# Mutating a minibinder against the lactam utilization protein LamB/YcsF

The target is the lactam utilization protein LamB/YcsF from Teredinibacter turnerae.

Target sequence: MVKLNCDLGEGLDALDAQVMPFLQMANIACGAHAGNPERLKKSLELAKAHAVTCGAHPGYPDRDNMGRQSLALSESALTDTLLSQLTLFQNLCRETATTMAYIKPHGALYNDMMCDLHLFARVVKILASHCPSIPVLIQAMPSNHEHVHIAAQLGQTLWFEGFADRAYAPSGRLEPRSKPGAVHTDIGTIVKQARELTENGRVQATNGNWIELQVDTLCVHSDTQNALTAVKQLHHYLDTQSEGPRV

Starting binder: DDDDEDDEEDELLLRFFRLRIAQFKRQYPNRKARIRKQNKRWLRKILEFFRKHSPSEAAIREIEKLIDSL

In silico complex, binder last:
């Protein structure tokens, strides 16, 4: 069944504790764009307490911009920052008796990979070499056949992510956060979009057109208006979906 | 050896389709006709893209058989 995920460990500790019981997957900041070793350890312990699957959430090393600005890193700098973040995460997984089950890149790194197949290939090569058998979570897009081709030749498993609370441009990219209406805050809209993504494998773009997408997981953001209510309603919806078809 | 590399590339492609098709069957056990058709269409688009990069005909036939099993 499609699993609910959310970004955590980014400095909203009280909200993280409220959201965690309703998640199936937790994308945990690795200390470069946000968080630190102490927060990461607490997030892993919190996820373990609720039986939530843990994923590393590595980003560009730019805390001032929360990893949301593109950095032109050399190949060696990119390797160094990814591996330092993943090593920290794996060390703390050992300390907390948890596992790194997947990797979801953060922010500008995530978006740059989806826009630039050369960068995508470099990141996937690094991850396949140093974290073999660990899935990488990328955006579900109409162009994913290109990503699959690269990843398959490197032996890299991909998971595809849809967004319950973001507006989609006709291209299948997310509307920029700065654009009015880019973030859905209406619960009815969020649940409807989640239903379309999970039941019909599609999303309605801002021009009214439908885009076919293959999704393995739904992202919802905890830092928006009505976020906790949205997380709870999405949890309930996905939970009933796993029970409903049996009868 | 070029032949060994081609066999490894084919096996990686086959692995992708085997794993993905198994996942589709688990994720949609009561597969609605629309979702089944969409899953096949998505996988055929991927296969069409891979054909441009010259997989063996034996690999293509096996992948088509796997897709048809949905």

All structures and binding outcomes here are computed predictions, not measurements.

## Mutant 1

What does p.Gln23Arg + p.Tyr28His + p.Gln38Arg do to the binder? Its Gln23 hydrogen-bonds to target Asp216, and Tyr28 grazes target Thr198. Gln38 bonds to the target backbone at Gly201 and Leu213 and rests against Glu212.

Prediction: Predicted binding is improved, and this mutant becomes the parent sequence. The binder shifts, with Arg23 lying against target Trp159 and forming a salt bridge to Asp216. Arg38 covers target Asn200 and Gly201, while His28 brushes target Met1. Binder Arg15 and Arg20 gain hydrogen bonds to the target backbone, and Arg34 no longer sits near the like-charged target Arg202. Better charge matching may contribute, but no single mutation can be credited.

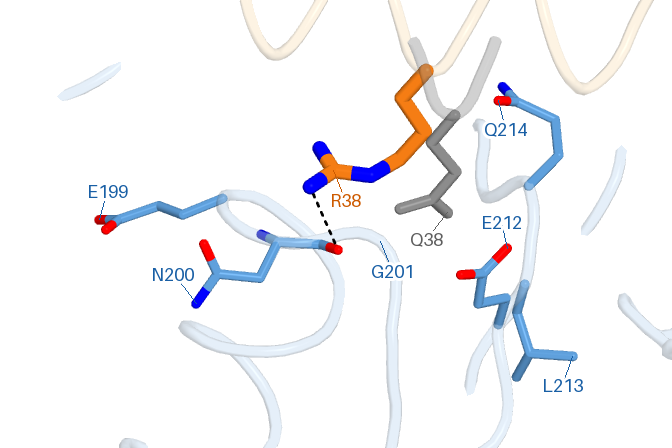
Binder p.Gln38Arg near target Asn200, Gly201 and Glu212, with the old side chain gray, the new one orange and target residues blue. Only one of the repeated predictions is pictured each time, with dashes for its possible hydrogen bonds; the discussion ignores those that don't recur across predictions.

## Mutant 2

How does p.Phe16Tyr fare? Phe16, in the binder's first helix, rests on Val148 in a target helix.

Prediction: The mutation reduces predicted binding. Tyr16 keeps the Val148 contact and also reaches target Ala152. Its hydroxyl gains no evident hydrogen bond, so placing a polar group on this nonpolar patch may be the cost.

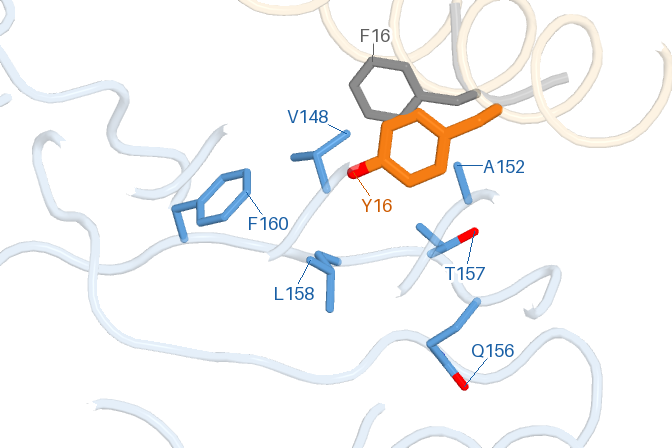
Binder p.Phe16Tyr beside target Val148 and Ala152.

## Mutant 3

What follows from p.Phe16Trp + p.Phe24Thr? These first-helix phenylalanines touch target Val148 and Gln214, respectively.

Prediction: Predicted binding is essentially unchanged, and the parent sequence stays. Trp16 spans target Val148 and Ala152, whereas Thr24 has no lasting contact. Binder Arg38 and Asn39 gain hydrogen bonds, and Arg20 loses one. The mutations may each be neutral, or their effects may cancel.

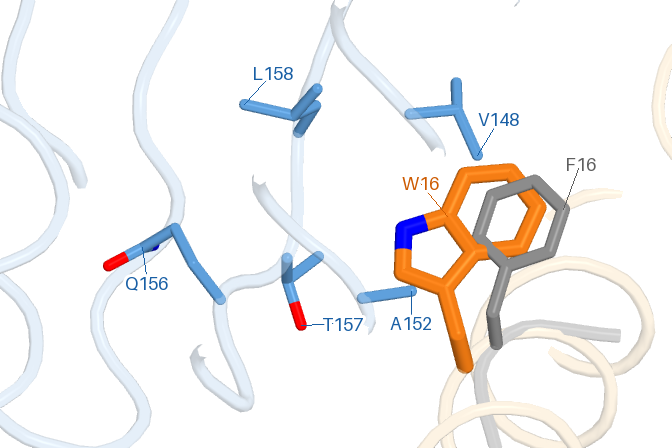
Binder p.Phe16Trp with target Val148, Ala152 and Leu158.

## Mutant 4

What happens when p.Arg38Asp reverses a charge in the binder's second helix? Arg38 lies against target Asn200 and Gly201.

Prediction: Predicted binding is greatly reduced. Asp38 only skims Asn200, and binder Arg20 and Phe24 lose contacts with target Leu158 and Gln214, respectively. Aspartate is probably too short to cover this surface, and the target's acidic Glu199 and Glu212 may repel it.

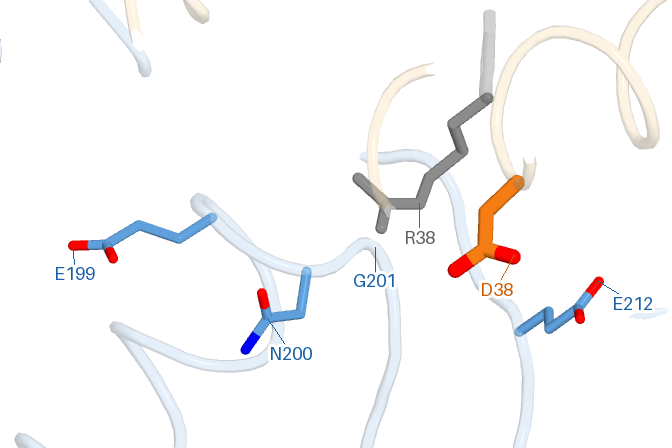
Binder p.Arg38Asp among target Glu199, Asn200, Gly201 and Glu212.

## Mutant 5

How does the first helix respond to p.Arg20Ile + p.Gln27Arg? Arg20 bonds to the backbone of target Leu158, leans on Phe160 and forms a salt bridge with Asp216. Gln27 lightly touches target Met1 and Asp216.

Prediction: Together, the mutations reduce predicted binding. Ile20 retains only a faint contact with Phe160. Arg27 pairs with Asp216 and hydrogen-bonds to target Gln214 and Val215, while binder Arg23 takes over the Leu158 bond. These gains may fail to replace Arg20, although neither mutation is tested alone.

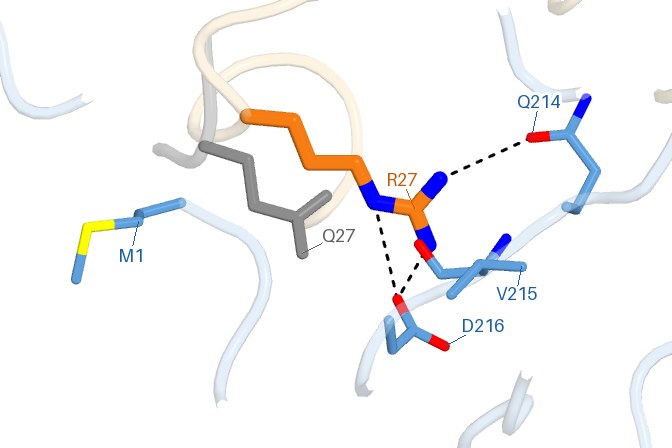
Binder p.Gln27Arg near target Gln214, Val215 and Asp216.

## Mutant 6

What is the effect of p.Leu12Gln + p.Phe24Met? Along the first helix, Leu12 contacts target Gln153 and Phe24 contacts target Gln214.

Prediction: There is little change in predicted binding, so neither mutation is kept. Gln12 still lies against Gln153, Met24 just reaches Gln214, and binder Arg15 loses its bond to target Gly155. Both mutated positions appear fairly tolerant.

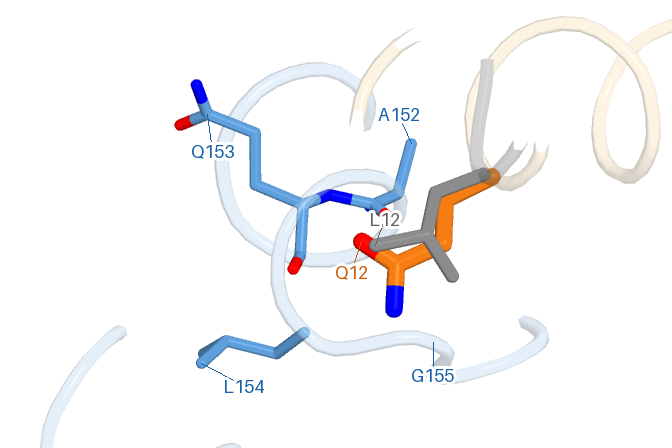
Binder p.Leu12Gln beside target Gln153 and Gly155.

## Mutant 7

Where does p.Arg38Pro lead? It replaces the second-helix arginine that covers target Asn200 and Gly201.

Prediction: Predicted binding is sharply reduced. The binder cannot be placed reliably, so its new contacts are unknown. Proline lacks the backbone hydrogen-bond donor that a helix uses, and may distort this one as well as removing the arginine's contacts.

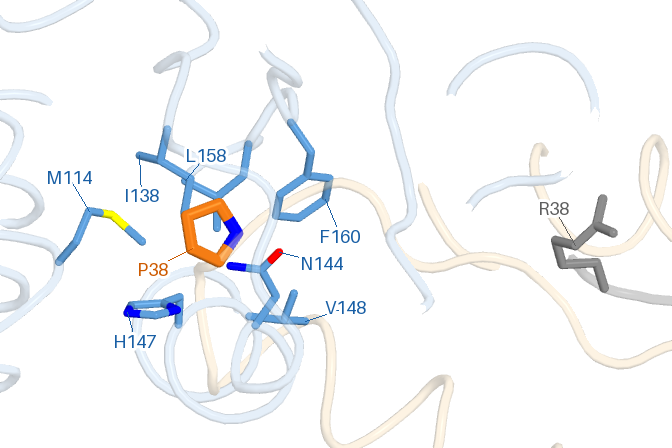
Binder p.Arg38Pro, overlaid on the parent sequence's pose, with target residues including Asn144, Val148 and Phe160.

## Mutant 8

What comes of p.His53Phe? His53, in the second helix, sits against His149 of a target helix.

Prediction: The mutation improves predicted binding and joins the parent sequence. Phe53 touches the same histidine, so the contacts alone do not explain the gain. A less polar ring may pack better and cost less to remove from water.

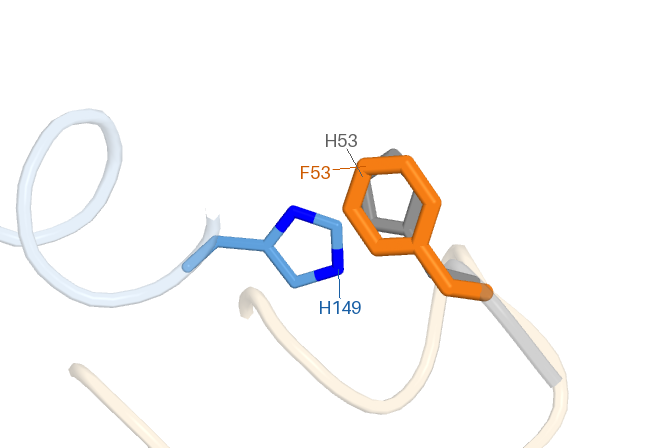
Binder p.His53Phe next to target His149.

## Mutant 9

How does p.Ile35Leu + p.Phe49Leu + p.Phe50His compare with the parent sequence? In the second helix, Ile35 grazes target Glu199. Phe49 covers target His145, Glu146 and His149, and Phe50 meets target Val148 and His149.

Prediction: This mutant has much reduced predicted binding. Leu49 keeps only His145, His50 keeps only His149, and Leu35 skims target Thr198 through Gly201. Binder Arg34 loses a backbone bond to target Glu199 and again approaches Arg202. Poorer coverage of the target helix is a plausible cause, though the mutations are not separated here.

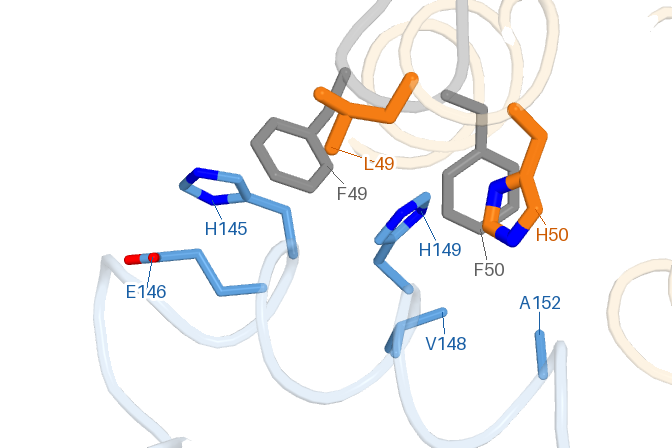
Binder p.Phe49Leu + p.Phe50His facing target His145, Glu146, Val148 and His149.

## Mutant 10

What does p.Arg15Pro + p.Arg23Phe + p.Arg38Ile bring? Arg15 bonds to the backbone of target Gly155, and Arg23 engages target Trp159 and Asp216. Arg38 covers target Asn200 and Gly201 and, in this parent sequence, bonds to the Glu199 backbone.

Prediction: A large reduction in predicted binding follows, with no trustworthy arrangement of the complex. A proline within the first helix and the loss of positive charge are both possible reasons.

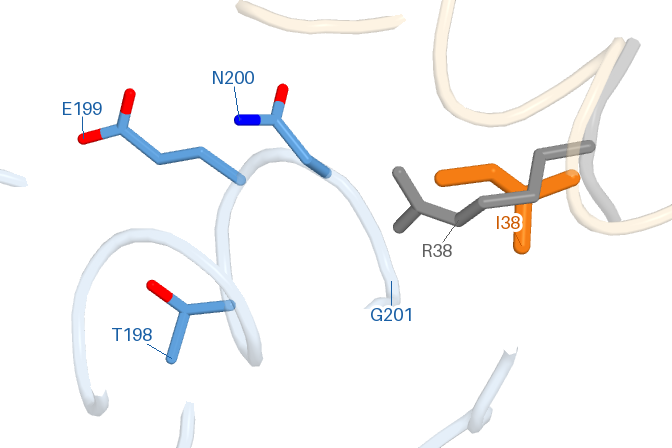
Binder p.Arg38Ile with target Glu199, Asn200 and Gly201.

## Mutant 11

What about p.Ile35Leu + p.Asn39Gln? These second-helix residues make glancing contact with target Glu199 and Gln214, respectively.

Prediction: Predicted binding stays about level, and the parent sequence is retained. Leu35 settles against target Glu199 and Asn200, while Gln39 remains marginal. Binder Lys32 gains a salt bridge to Glu199, but binder Arg15 and Arg34 lose hydrogen bonds, suggesting an even trade.

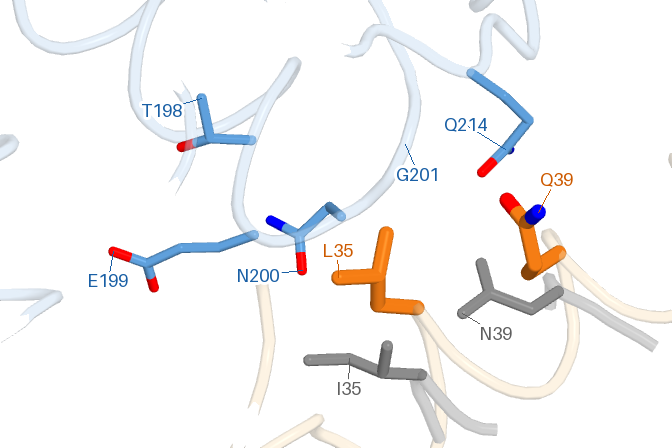
Binder p.Ile35Leu + p.Asn39Gln near target Glu199, Asn200 and Gln214.

## Mutant 12

How does p.Ile35Leu + p.Ile46Asn turn out? Ile35 brushes target Glu199, and Ile46, farther along the second helix, rests on target His145 and Val148.

Prediction: The pair leaves predicted binding roughly unchanged and is not carried forward. Leu35 sits against Glu199, and Asn46 keeps both of the isoleucine's partners, so position 46 seems to accept a polar residue of similar size. With Leu35 tolerated twice, the loss in mutant 9 more likely arises at position 49, position 50 or both.

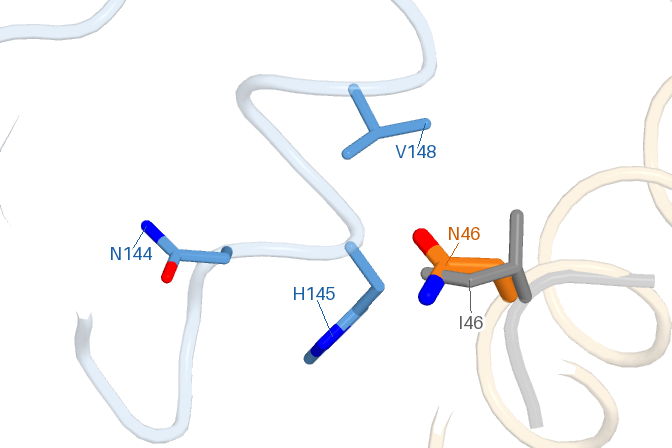
Binder p.Ile46Asn beside target His145 and Val148.

## Mutant 13

What does p.Phe16Tyr do now that the parent sequence carries Phe53? Binder Phe16 still rests on target Val148.

Prediction: Once more, predicted binding is reduced. Tyr16 touches target Val148 and Ala152, and the backbone bond between binder Gln27 and target Met1 disappears. Since the bulkier tryptophan is tolerated in mutant 3, albeit with a second mutation, the hydroxyl is a likelier problem than size.

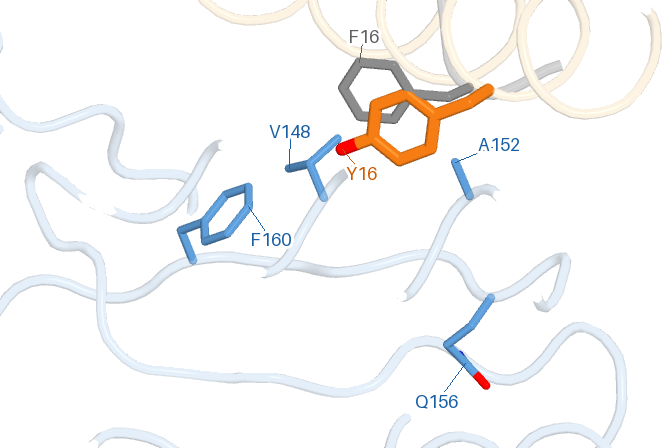
Binder p.Phe16Tyr among target Val148, Ala152 and Phe160.

## Mutant 14

What results from p.Arg26Lys? Arg26, in the first helix, has no persistent contact with the target.

Prediction: Predicted binding is effectively unchanged, and Arg26 stays. Lys26 likewise finds no steady partner, and conserving the charge at such a position probably disturbs little.

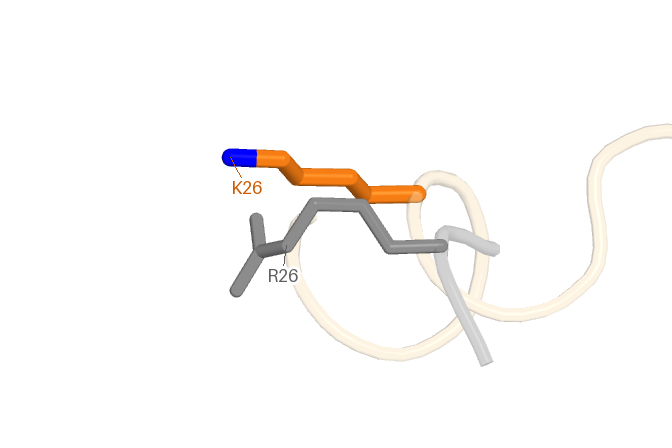
Binder p.Arg26Lys, with no target residue close enough to show.

## Mutant 15

What is the outcome of p.Arg23Thr + p.Phe50Asp? Arg23 lies against target Trp159 and forms a salt bridge with Asp216, while Phe50 contacts target Val148 and His149.

Prediction: Predicted binding is improved, and both mutations are kept. Thr23 makes no stable contact, but Asp50 both touches and hydrogen-bonds to His149. Binder Lys45 regains a bond to the backbone of target Pro142. Aspartate may be a good polar partner for the histidine, and Arg23 may be dispensable because binder Arg20 still pairs with Asp216. Neither mutation's share is isolated.

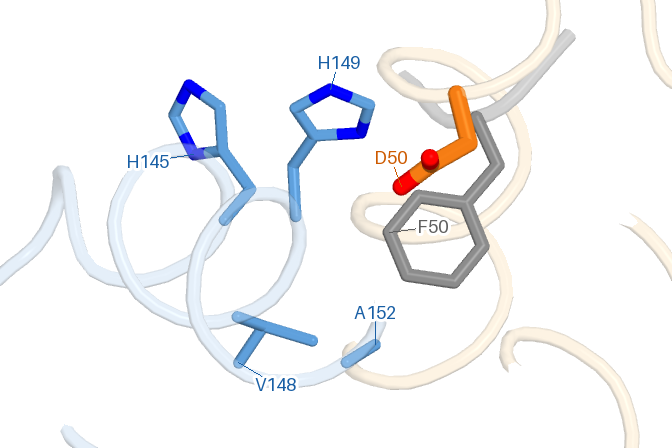
Binder p.Phe50Asp near target His145, Val148 and His149.

## Which design comes out best?

Mutant 15 does, with predicted binding greatly improved over the start and a confidently modelled interface. Relative to the starting binder, it carries p.Gln23Thr + p.Tyr28His + p.Gln38Arg + p.Phe50Asp + p.His53Phe.

Final binder: DDDDEDDEEDELLLRFFRLRIATFKRQHPNRKARIRKRNKRWLRKILEFDRKFSPSEAAIREIEKLIDSL

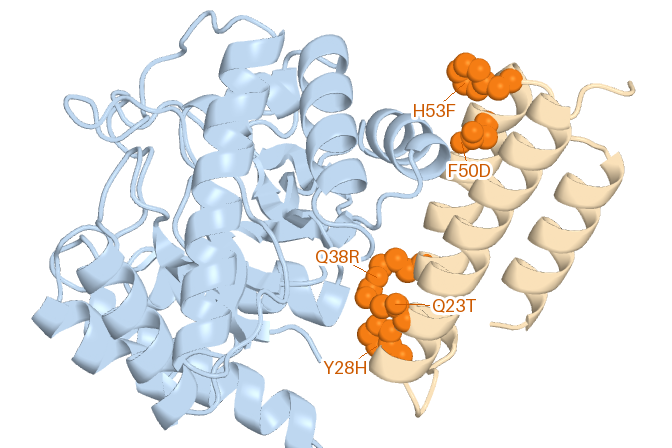
The final complex, with the target pale blue, the binder pale orange and side chains that differ from the start as orange spheres.

## What does this target want from a binder?

Along the target helix from His145 to Gln153, the predictions favor phenylalanine at binder position 16, against Val148, and at position 53, against His149. Single mutations support both choices. Combined mutations suggest keeping Phe49 and offering His149 a hydrogen-bond partner such as Asp50.

Near the target's acidic residues, the predictions favor long, positive side chains: Arg38 over target Glu199 to Gly201 and, less certainly, Arg20 at target Phe160 and Asp216. Binder Arg41 pairs with target Glu212, and binder Trp42 rests on target Phe160 and Gln214, but neither is tested.

Binder positions 12, 24, 26, 35, 39 and 46 appear to tolerate the replacements tried. The predictions argue against tyrosine at 16, aspartate at 38, proline within the helices, and replacing Phe49 and Phe50 together with leucine and histidine.